Scientist: The target is ferredoxin from a Candidatus Woesearchaeota archaeon: MGKKYKIIYDKKGCIGGTICADVAPDFWKMEGDIATLTKPSAQKNEEYEELIIDEKDLQINIEAAEGCPVYVIKIIDLETGEQIVPKPR

The starting nanobody, numbered sequentially, is: QVQLVETGGGLVQPGGSLKLSCAASGSSSPFDWMGWYRQAPGKQRELVATMLGDLPFISEDSVKGRFTISRDNAKNTVYLQMNSLKPEDTAVYYCNAFNFRSDGPFYWGQGTQVTVSS

Predicted complex (target, then binder):
């Protein structure tokens, strides 16, 4: 089993930037003024979206997350439970 | 000072049920993320379930249909209901938590042992 990561996204923190959709269009799109995850397996409610990704998709989503405000997108290593993005202090 | 304390583990026969609790203290508000991991002897720690706000997630490969995660924000507590337990569920179960708008590390409990054996 390959390493798994979870993208978590705080929609209420989104301020309308398009960077994640520009960087990683396979994973992010704009719906109106806010970004949303594109994959059918993404789980969503009013406040949050989350998606499990494989290691091969990690780097492109790190780049997307780093283009957004620090607290909007986090990526979590599901094996260790540690936050990959933003880098923990 | 944040502390996470797991309770509810124990010895149970195959087919039995347990409900684990993870109570958080030292935080003035509920955590955005609370989750359960487990680690069996000689194996890597693996994700079991998470709760992000009110959005639950259960691992499909090992526990689908048998485990349910829930939370009580008034008690700052997350629960893992484990039904139809199997010997392969034997592990130390760890709780973790964090807040989305914090630069701090994840908080981890010390774990509670679950043993499923006849």
């Amino acid at each position: 089993m390959g390493k798994k990561y979870k993208i978590i996204y705080d929609k209420k923190g989104c301020i309308g930037g398009t960077i994640c959709a520009d960087v990683a269009p396979d994973f992010w799109k704009m719906e109106g003024d806010i970004a949303t995850l594109t994959k059918p397996s993404a789980q969503k409610n009013e406040e949050y979206e989350e998606l499990i990704i494989d290691e091969k998709d990690l780097q492109i989503n790190i780049e997307a997350a780093e283009g957004c405000p620090v607290y909007v997108i986090k990526i979590i290593d599901l094996e260790t439970g540690e936050q990959i993005v933003p880098k923990p202090r | 000072q944040v502390q996470l304390v797991e309770t509810g583990g124990g010895l149970v026969q195959p087919g039995g049920s347990l409900k684990l609790s993870c109570a958080a203290s030292g935080s003035s508000s509920p955590f955005d993320w609370m989750g359960w991991y487990r680690q069996a002897p000689g194996k890597q720690r693996e994700l079991v379930a998470t709760m992000l706000g009110d959005l639950p997630f259960i691992s499909e490969d090992s526990v689908k249909g048998r485990f349910t995660i829930s939370r009580d924000n008034a008690k700052n507590t997350v629960y893992l209901q484990m039904n139809s337990l199997k010997p392969e569920d034997t592990a130390v179960y760890y709780c973790n938590a964090f807040n989305f708008r914090s630069d701090g590390p994840f908080y981890w409990g010390q774990g509670t042992q679950v043993t499923v054996s006849s």

Colleague: Every structure and effect here comes from a model's assessment of the interface, computed rather than measured.

Scientist: What happens with binder glycine 53 to asparagine and serine 102 to threonine?

Colleague: The original residues graze target Tyr48 and Lys74, respectively. The mutant is less likely to bind, by the model. It has no reliable pose, so the cause is unclear.

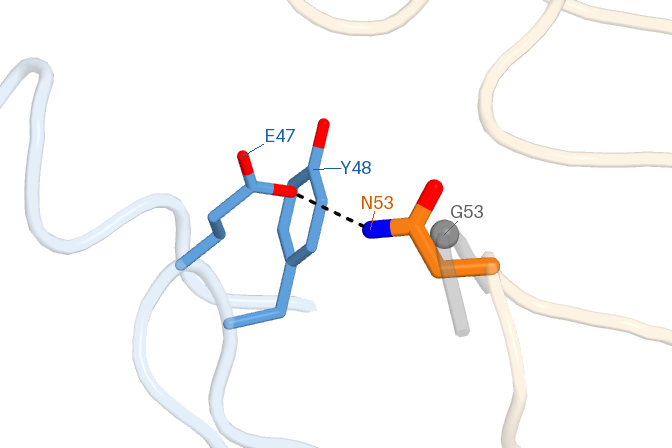
Glycine 53 to asparagine near target Glu47 and Tyr48, with the old side chain gray, the new orange and the target blue. The close-ups each come from a single predicted structure, whose polar contacts are dashed; some don't hold up in repeat predictions, and the text doesn't count them.

Scientist: And phenylalanine 57 to glutamine with phenylalanine 100 to leucine?

Colleague: Binder Phe57 rests on target Ile52, while Phe100, in CDR3, nestles among target Ile8, Tyr9, Asp10, Tyr48, Tyr71, Val72 and Lys74. The pair is computed to be unfavorable. Its placement is uncertain, but losing aromatic packing is a plausible cause.

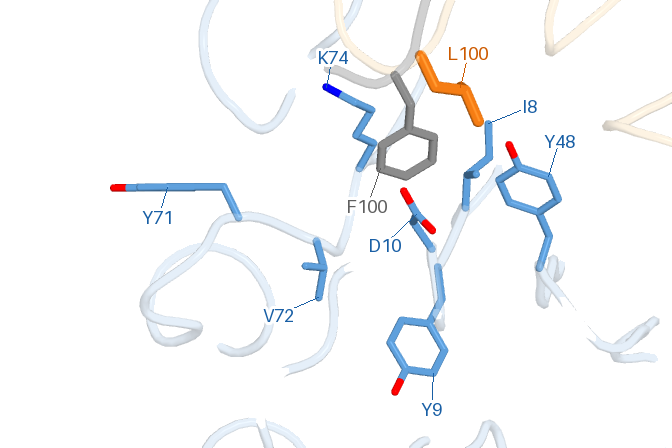
Phenylalanine 100 to leucine among target Ile8, Tyr48 and Tyr71.

Scientist: What about aspartate 54 to serine and proline 56 to histidine?

Colleague: In CDR2, Asp54 brushes target Asn45, and Pro56 target Gln43 and Glu50. Predicted stability is essentially unchanged, so the start remains the reference. Ser54 hydrogen-bonds to target Asn45 and His56 stays peripheral, while binder Asp103 loses packing against target Tyr71.

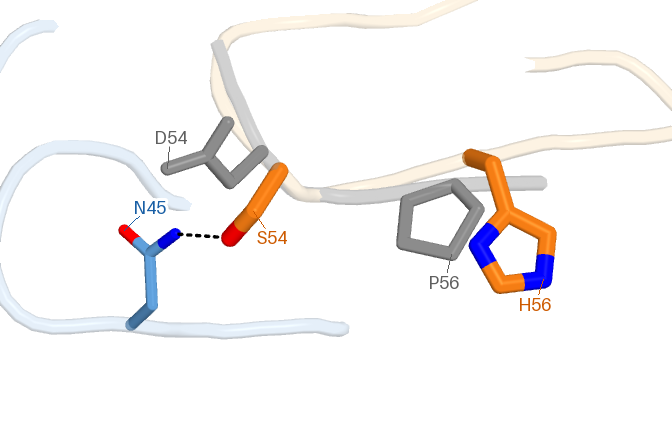
Proline 56 to histidine and aspartate 54 to serine, with target Asn45.

Scientist: Aspartate 32 to tyrosine, with phenylalanine 100 to leucine?

Colleague: Asp32, in CDR1, hydrogen-bonds to target Tyr48, which binder Phe100 also touches. These substitutions are predicted to destabilize the complex. No dependable pose emerges, and their effects cannot be separated.

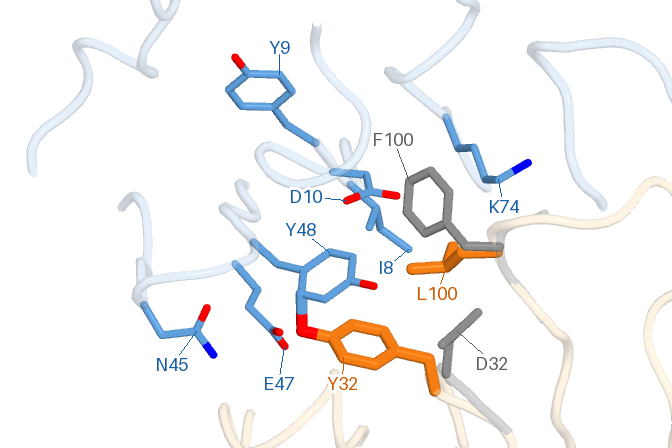
Phenylalanine 100 to leucine and aspartate 32 to tyrosine, near target Asp10 and Tyr48.

Scientist: How do leucine 52 to methionine and serine 102 to glycine fare?

Colleague: Binder Leu52 lies against target Ile8 and Tyr48, and Ser102 skims target Lys74. By the model, binding is less likely, with no trustworthy pose. Added flexibility in side chain or backbone may be responsible.

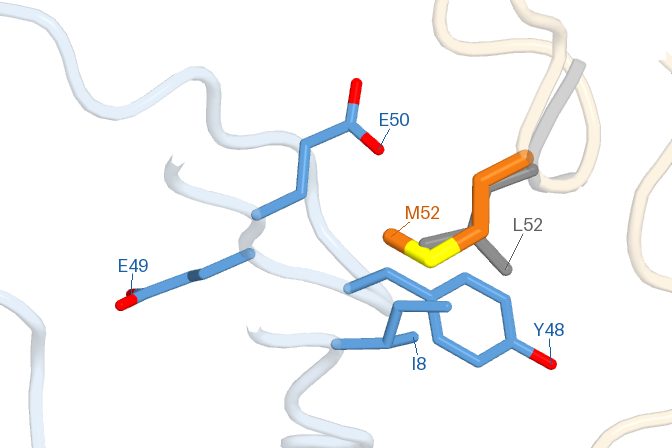
Leucine 52 to methionine beside target Ile8 and Tyr48.

Scientist: And asparagine 99 to leucine with phenylalanine 106 to serine?

Colleague: In CDR3, Asn99 just reaches target Lys74, and Phe106 covers target Ile76 and Gly81. This mutant is computed to be favorable and becomes the reference. Leu99 remains marginal and Ser106 has no lasting contact, but binder Tyr37 gains target Thr80 and a hydrogen bond to the Gly81 backbone, and binder Asp103 meets target Arg89. Perhaps removing the ring lets neighbors settle closer.

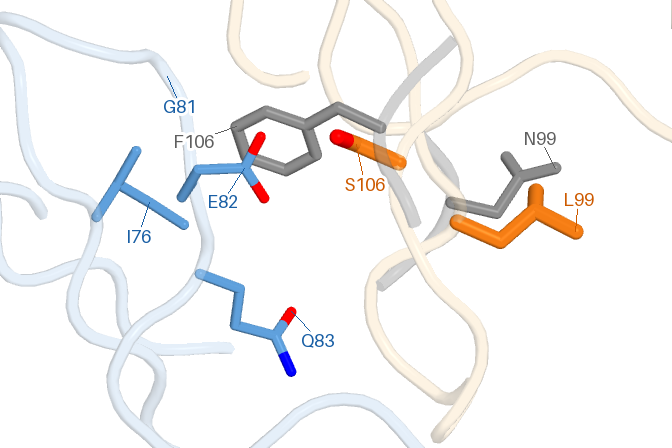
Phenylalanine 106 to serine and asparagine 99 to leucine, with target Ile76 and Gly81.

Scientist: What of leucine 52 to tyrosine and asparagine 96 to isoleucine?

Colleague: Binder Leu52 contacts target Ile8 and Tyr48, while Asn96 has no regular partner. The mutant is far less likely to bind, by the model, which cannot place it confidently. Tyrosine may be too bulky there, though Ile96 could contribute.

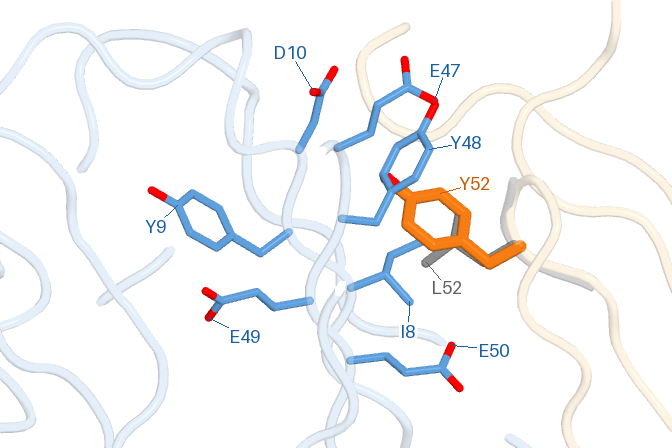
Leucine 52 to tyrosine, overlaid on the earlier pose near target Ile8 and Tyr48.

Scientist: And phenylalanine 100 to leucine alone?

Colleague: The ring touches target Ile8, Tyr9, Asp10, Tyr48, Val72 and Lys74. Replacing it is predicted to destabilize the complex. Leucine keeps the backbone hydrogen bond to Lys74 but loses Tyr9, Asp10 and Val72, suggesting that it underfills the site.

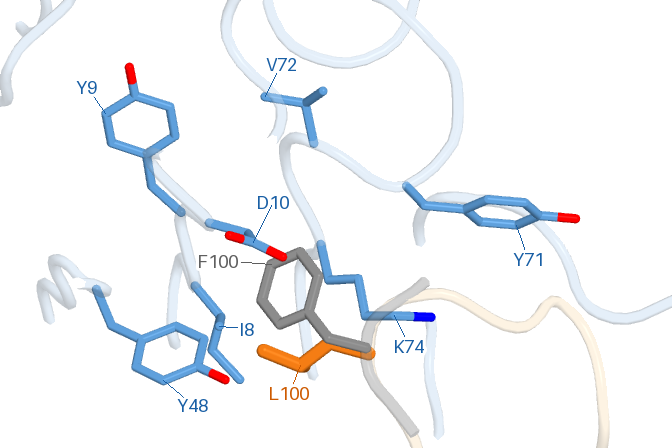
Phenylalanine 100 to leucine, with target Tyr9, Asp10, Val72 and Lys74.

Scientist: Tryptophan 33 to tyrosine, plus glycine 104 to arginine?

Colleague: Binder Trp33 leans on target Lys6, Ile8 and Ile76; Gly104 makes no persistent contact. Together the substitutions are predicted to stabilize the complex, and both are kept. Tyr33 packs against Lys6 and Ile8 and hydrogen-bonds to Lys6, while Arg104 grazes target Gln83. Binder Ser106 and Trp108 gain hydrogen bonds to target Glu82, which may explain the benefit.

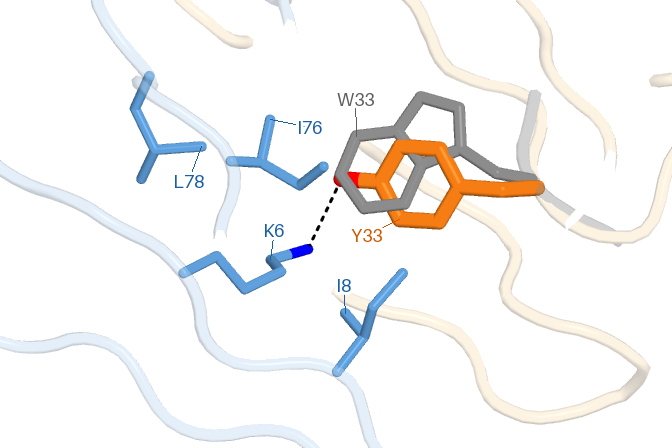
Tryptophan 33 to tyrosine beside target Lys6, Ile8 and Ile76.

Scientist: What about arginine 104 to glycine and serine 106 to phenylalanine?

Colleague: Binder Arg104 brushes target Gln83, and Ser106 bonds to target Glu82 through backbone and side chain. The reversal is computed to be unfavorable. Phe106 covers target Ile76, Gly81 and Gln83, but those Glu82 bonds vanish, as does binder Trp108's. The polar network seems worth more than the packing.

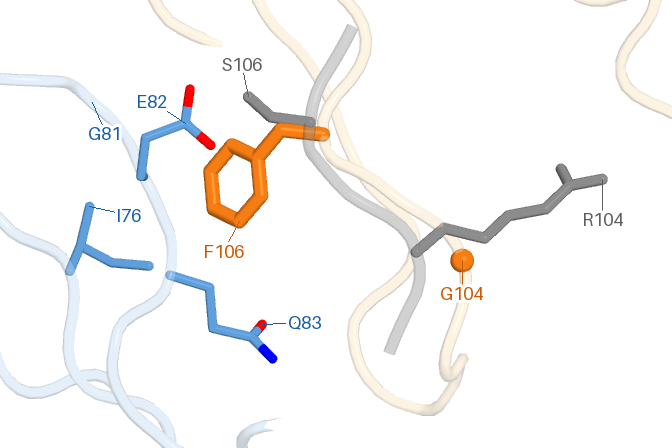
Serine 106 to phenylalanine and arginine 104 to glycine, near target Glu82 and Gln83.

Scientist: Phenylalanine 57 to threonine with aspartate 103 to proline?

Colleague: Binder Phe57 sits against target Lys6 and Ile52, and Asp103 pairs backbones with target Arg89. The model makes this mutant less likely to bind. Thr57 hydrogen-bonds to target Glu50, Pro103 disengages, and binder Asp32 nears the like-charged target Asp10. The new bond probably cannot repay the lost packing and pairing.

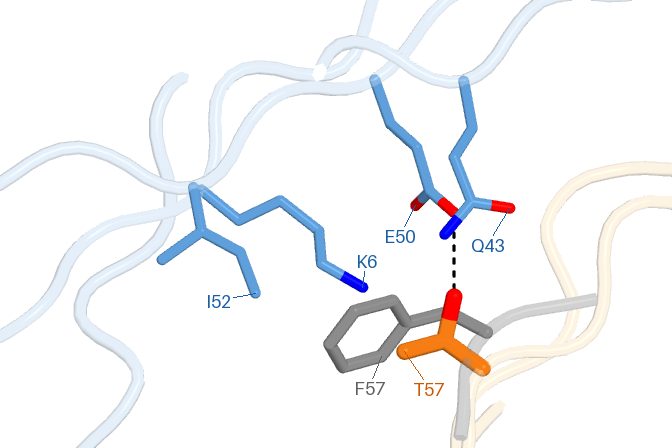
Phenylalanine 57 to threonine, with target Lys6, Glu50 and Ile52.

Scientist: How does phenylalanine 98 to leucine do?

Colleague: This CDR3 ring presses on target Ile8, Lys74 and Ile76. The mutant is more likely to bind, by the model, and becomes the reference. Leu98 touches only lightly, and binder Tyr33 loses its bond to target Lys6. However, binder Tyr37 now hydrogen-bonds to the target Leu78 backbone, and the binder Leu99 backbone to Lys74. Less bulk may allow a closer fit.

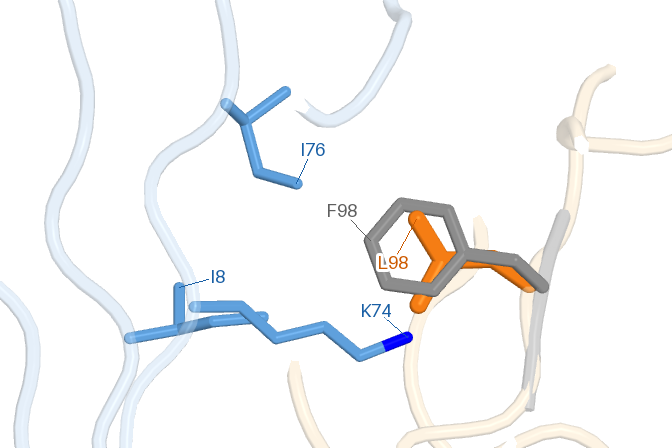
Phenylalanine 98 to leucine near target Ile8, Lys74 and Ile76.

Scientist: And tyrosine 33 to leucine with leucine 52 to glutamate?

Colleague: Both original residues touch target Ile8, with Tyr33 also on target Lys6 and Leu52 on target Tyr48. The pair is computed to be strongly unfavorable. No credible pose results, but burying a charge against Ile8 would probably be costly.

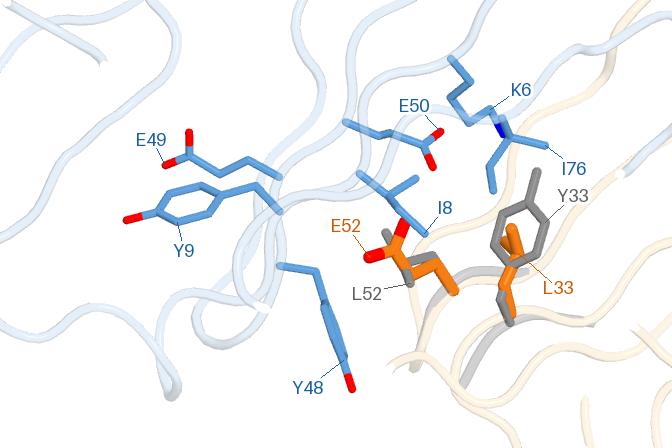
Leucine 52 to glutamate and tyrosine 33 to leucine, overlaid on the earlier pose near target Lys6, Ile8 and Tyr48.

Scientist: Tyrosine 33 to isoleucine and asparagine 96 to threonine?

Colleague: Binder Tyr33 covers target Lys6 and Ile8, and Asn96 now hydrogen-bonds to the target Gly81 backbone. A large destabilization is predicted. Ile33 retains only Ile8, Thr96 loses contact, and binder Ser106 and Trp108 lose side-chain bonds to target Glu82. Either β-branched replacement may lack the necessary reach.

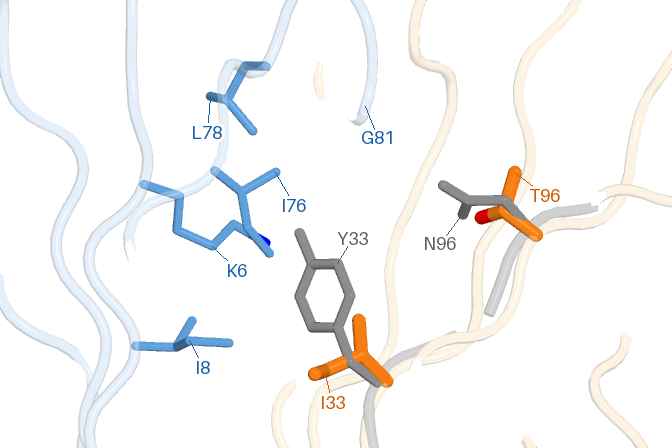
Tyrosine 33 to isoleucine and asparagine 96 to threonine, with target Lys6, Ile8 and Gly81.

Scientist: What about tyrosine 33 to histidine and asparagine 96 to lysine?

Colleague: The same target contacts are involved: Lys6, Ile8 and Gly81. Binding is much less likely, by the model, and the pose is unresolved. Histidine may pack less well, or lysine may not fit where the amide does.

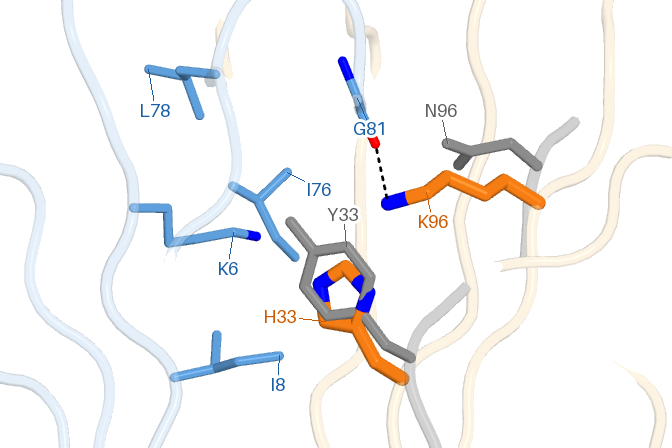
Tyrosine 33 to histidine and asparagine 96 to lysine, with target Lys6, Ile8 and Gly81.

Scientist: And leucine 55 to aspartate?

Colleague: Leu55, in CDR2, lies across target Gln43, Lys44, Asn45 and Tyr48. The substitution is predicted to destabilize the complex greatly. Asp55 hydrogen-bonds to Asn45 but sits near target Glu50, so repulsion and lost packing probably outweigh that bond.

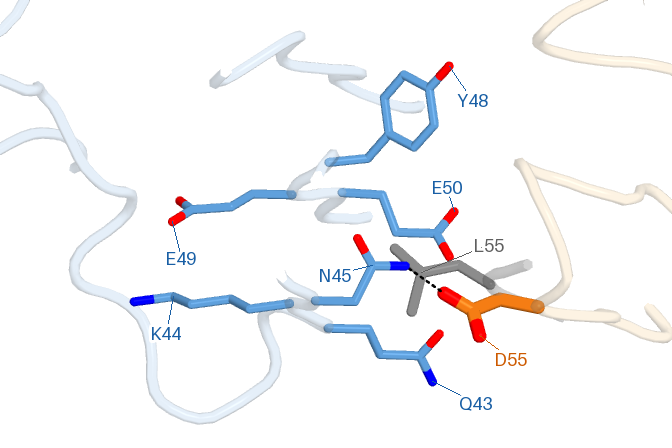
Leucine 55 to aspartate near target Asn45, Tyr48 and Glu50.

Scientist: Which design is best overall?

Colleague: The one carrying Tyr33, Leu98, Leu99, Arg104 and Ser106. By the model, it is far more likely to bind than the start, with moderate confidence in its interface: QVQLVETGGGLVQPGGSLKLSCAASGSSSPFDYMGWYRQAPGKQRELVATMLGDLPFISEDSVKGRFTISRDNAKNTVYLQMNSLKPEDTAVYYCNALLFRSDRPSYWGQGTQVTVSS

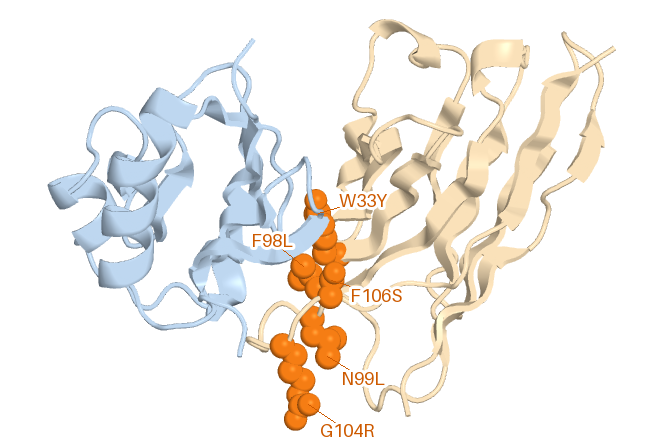
The final complex, with the target pale blue, the binder pale orange and substituted side chains as orange spheres.

Scientist: What does this target want from a binder?

Colleague: The predictions favor nonpolar cover around target Ile8 and Tyr48. Single substitutions support phenylalanine at binder position 100, leucine over aspartate at 55, and leucine over phenylalanine at 98. Paired substitutions suggest, less firmly, keeping binder Tyr33, Leu52 and Phe57.

They also favor hydrogen-bonding side chains: binder Tyr37 and Asn96 for the target Gly81 backbone, and binder Ser106 and Trp108 for target Glu82, alongside CDR3 backbone bonds to target Lys74 and Arg89. They argue against an acid at binder position 55 and, more tentatively, against charge or bulk at 52, replacing Asn96, proline at 103 and a large ring at 106.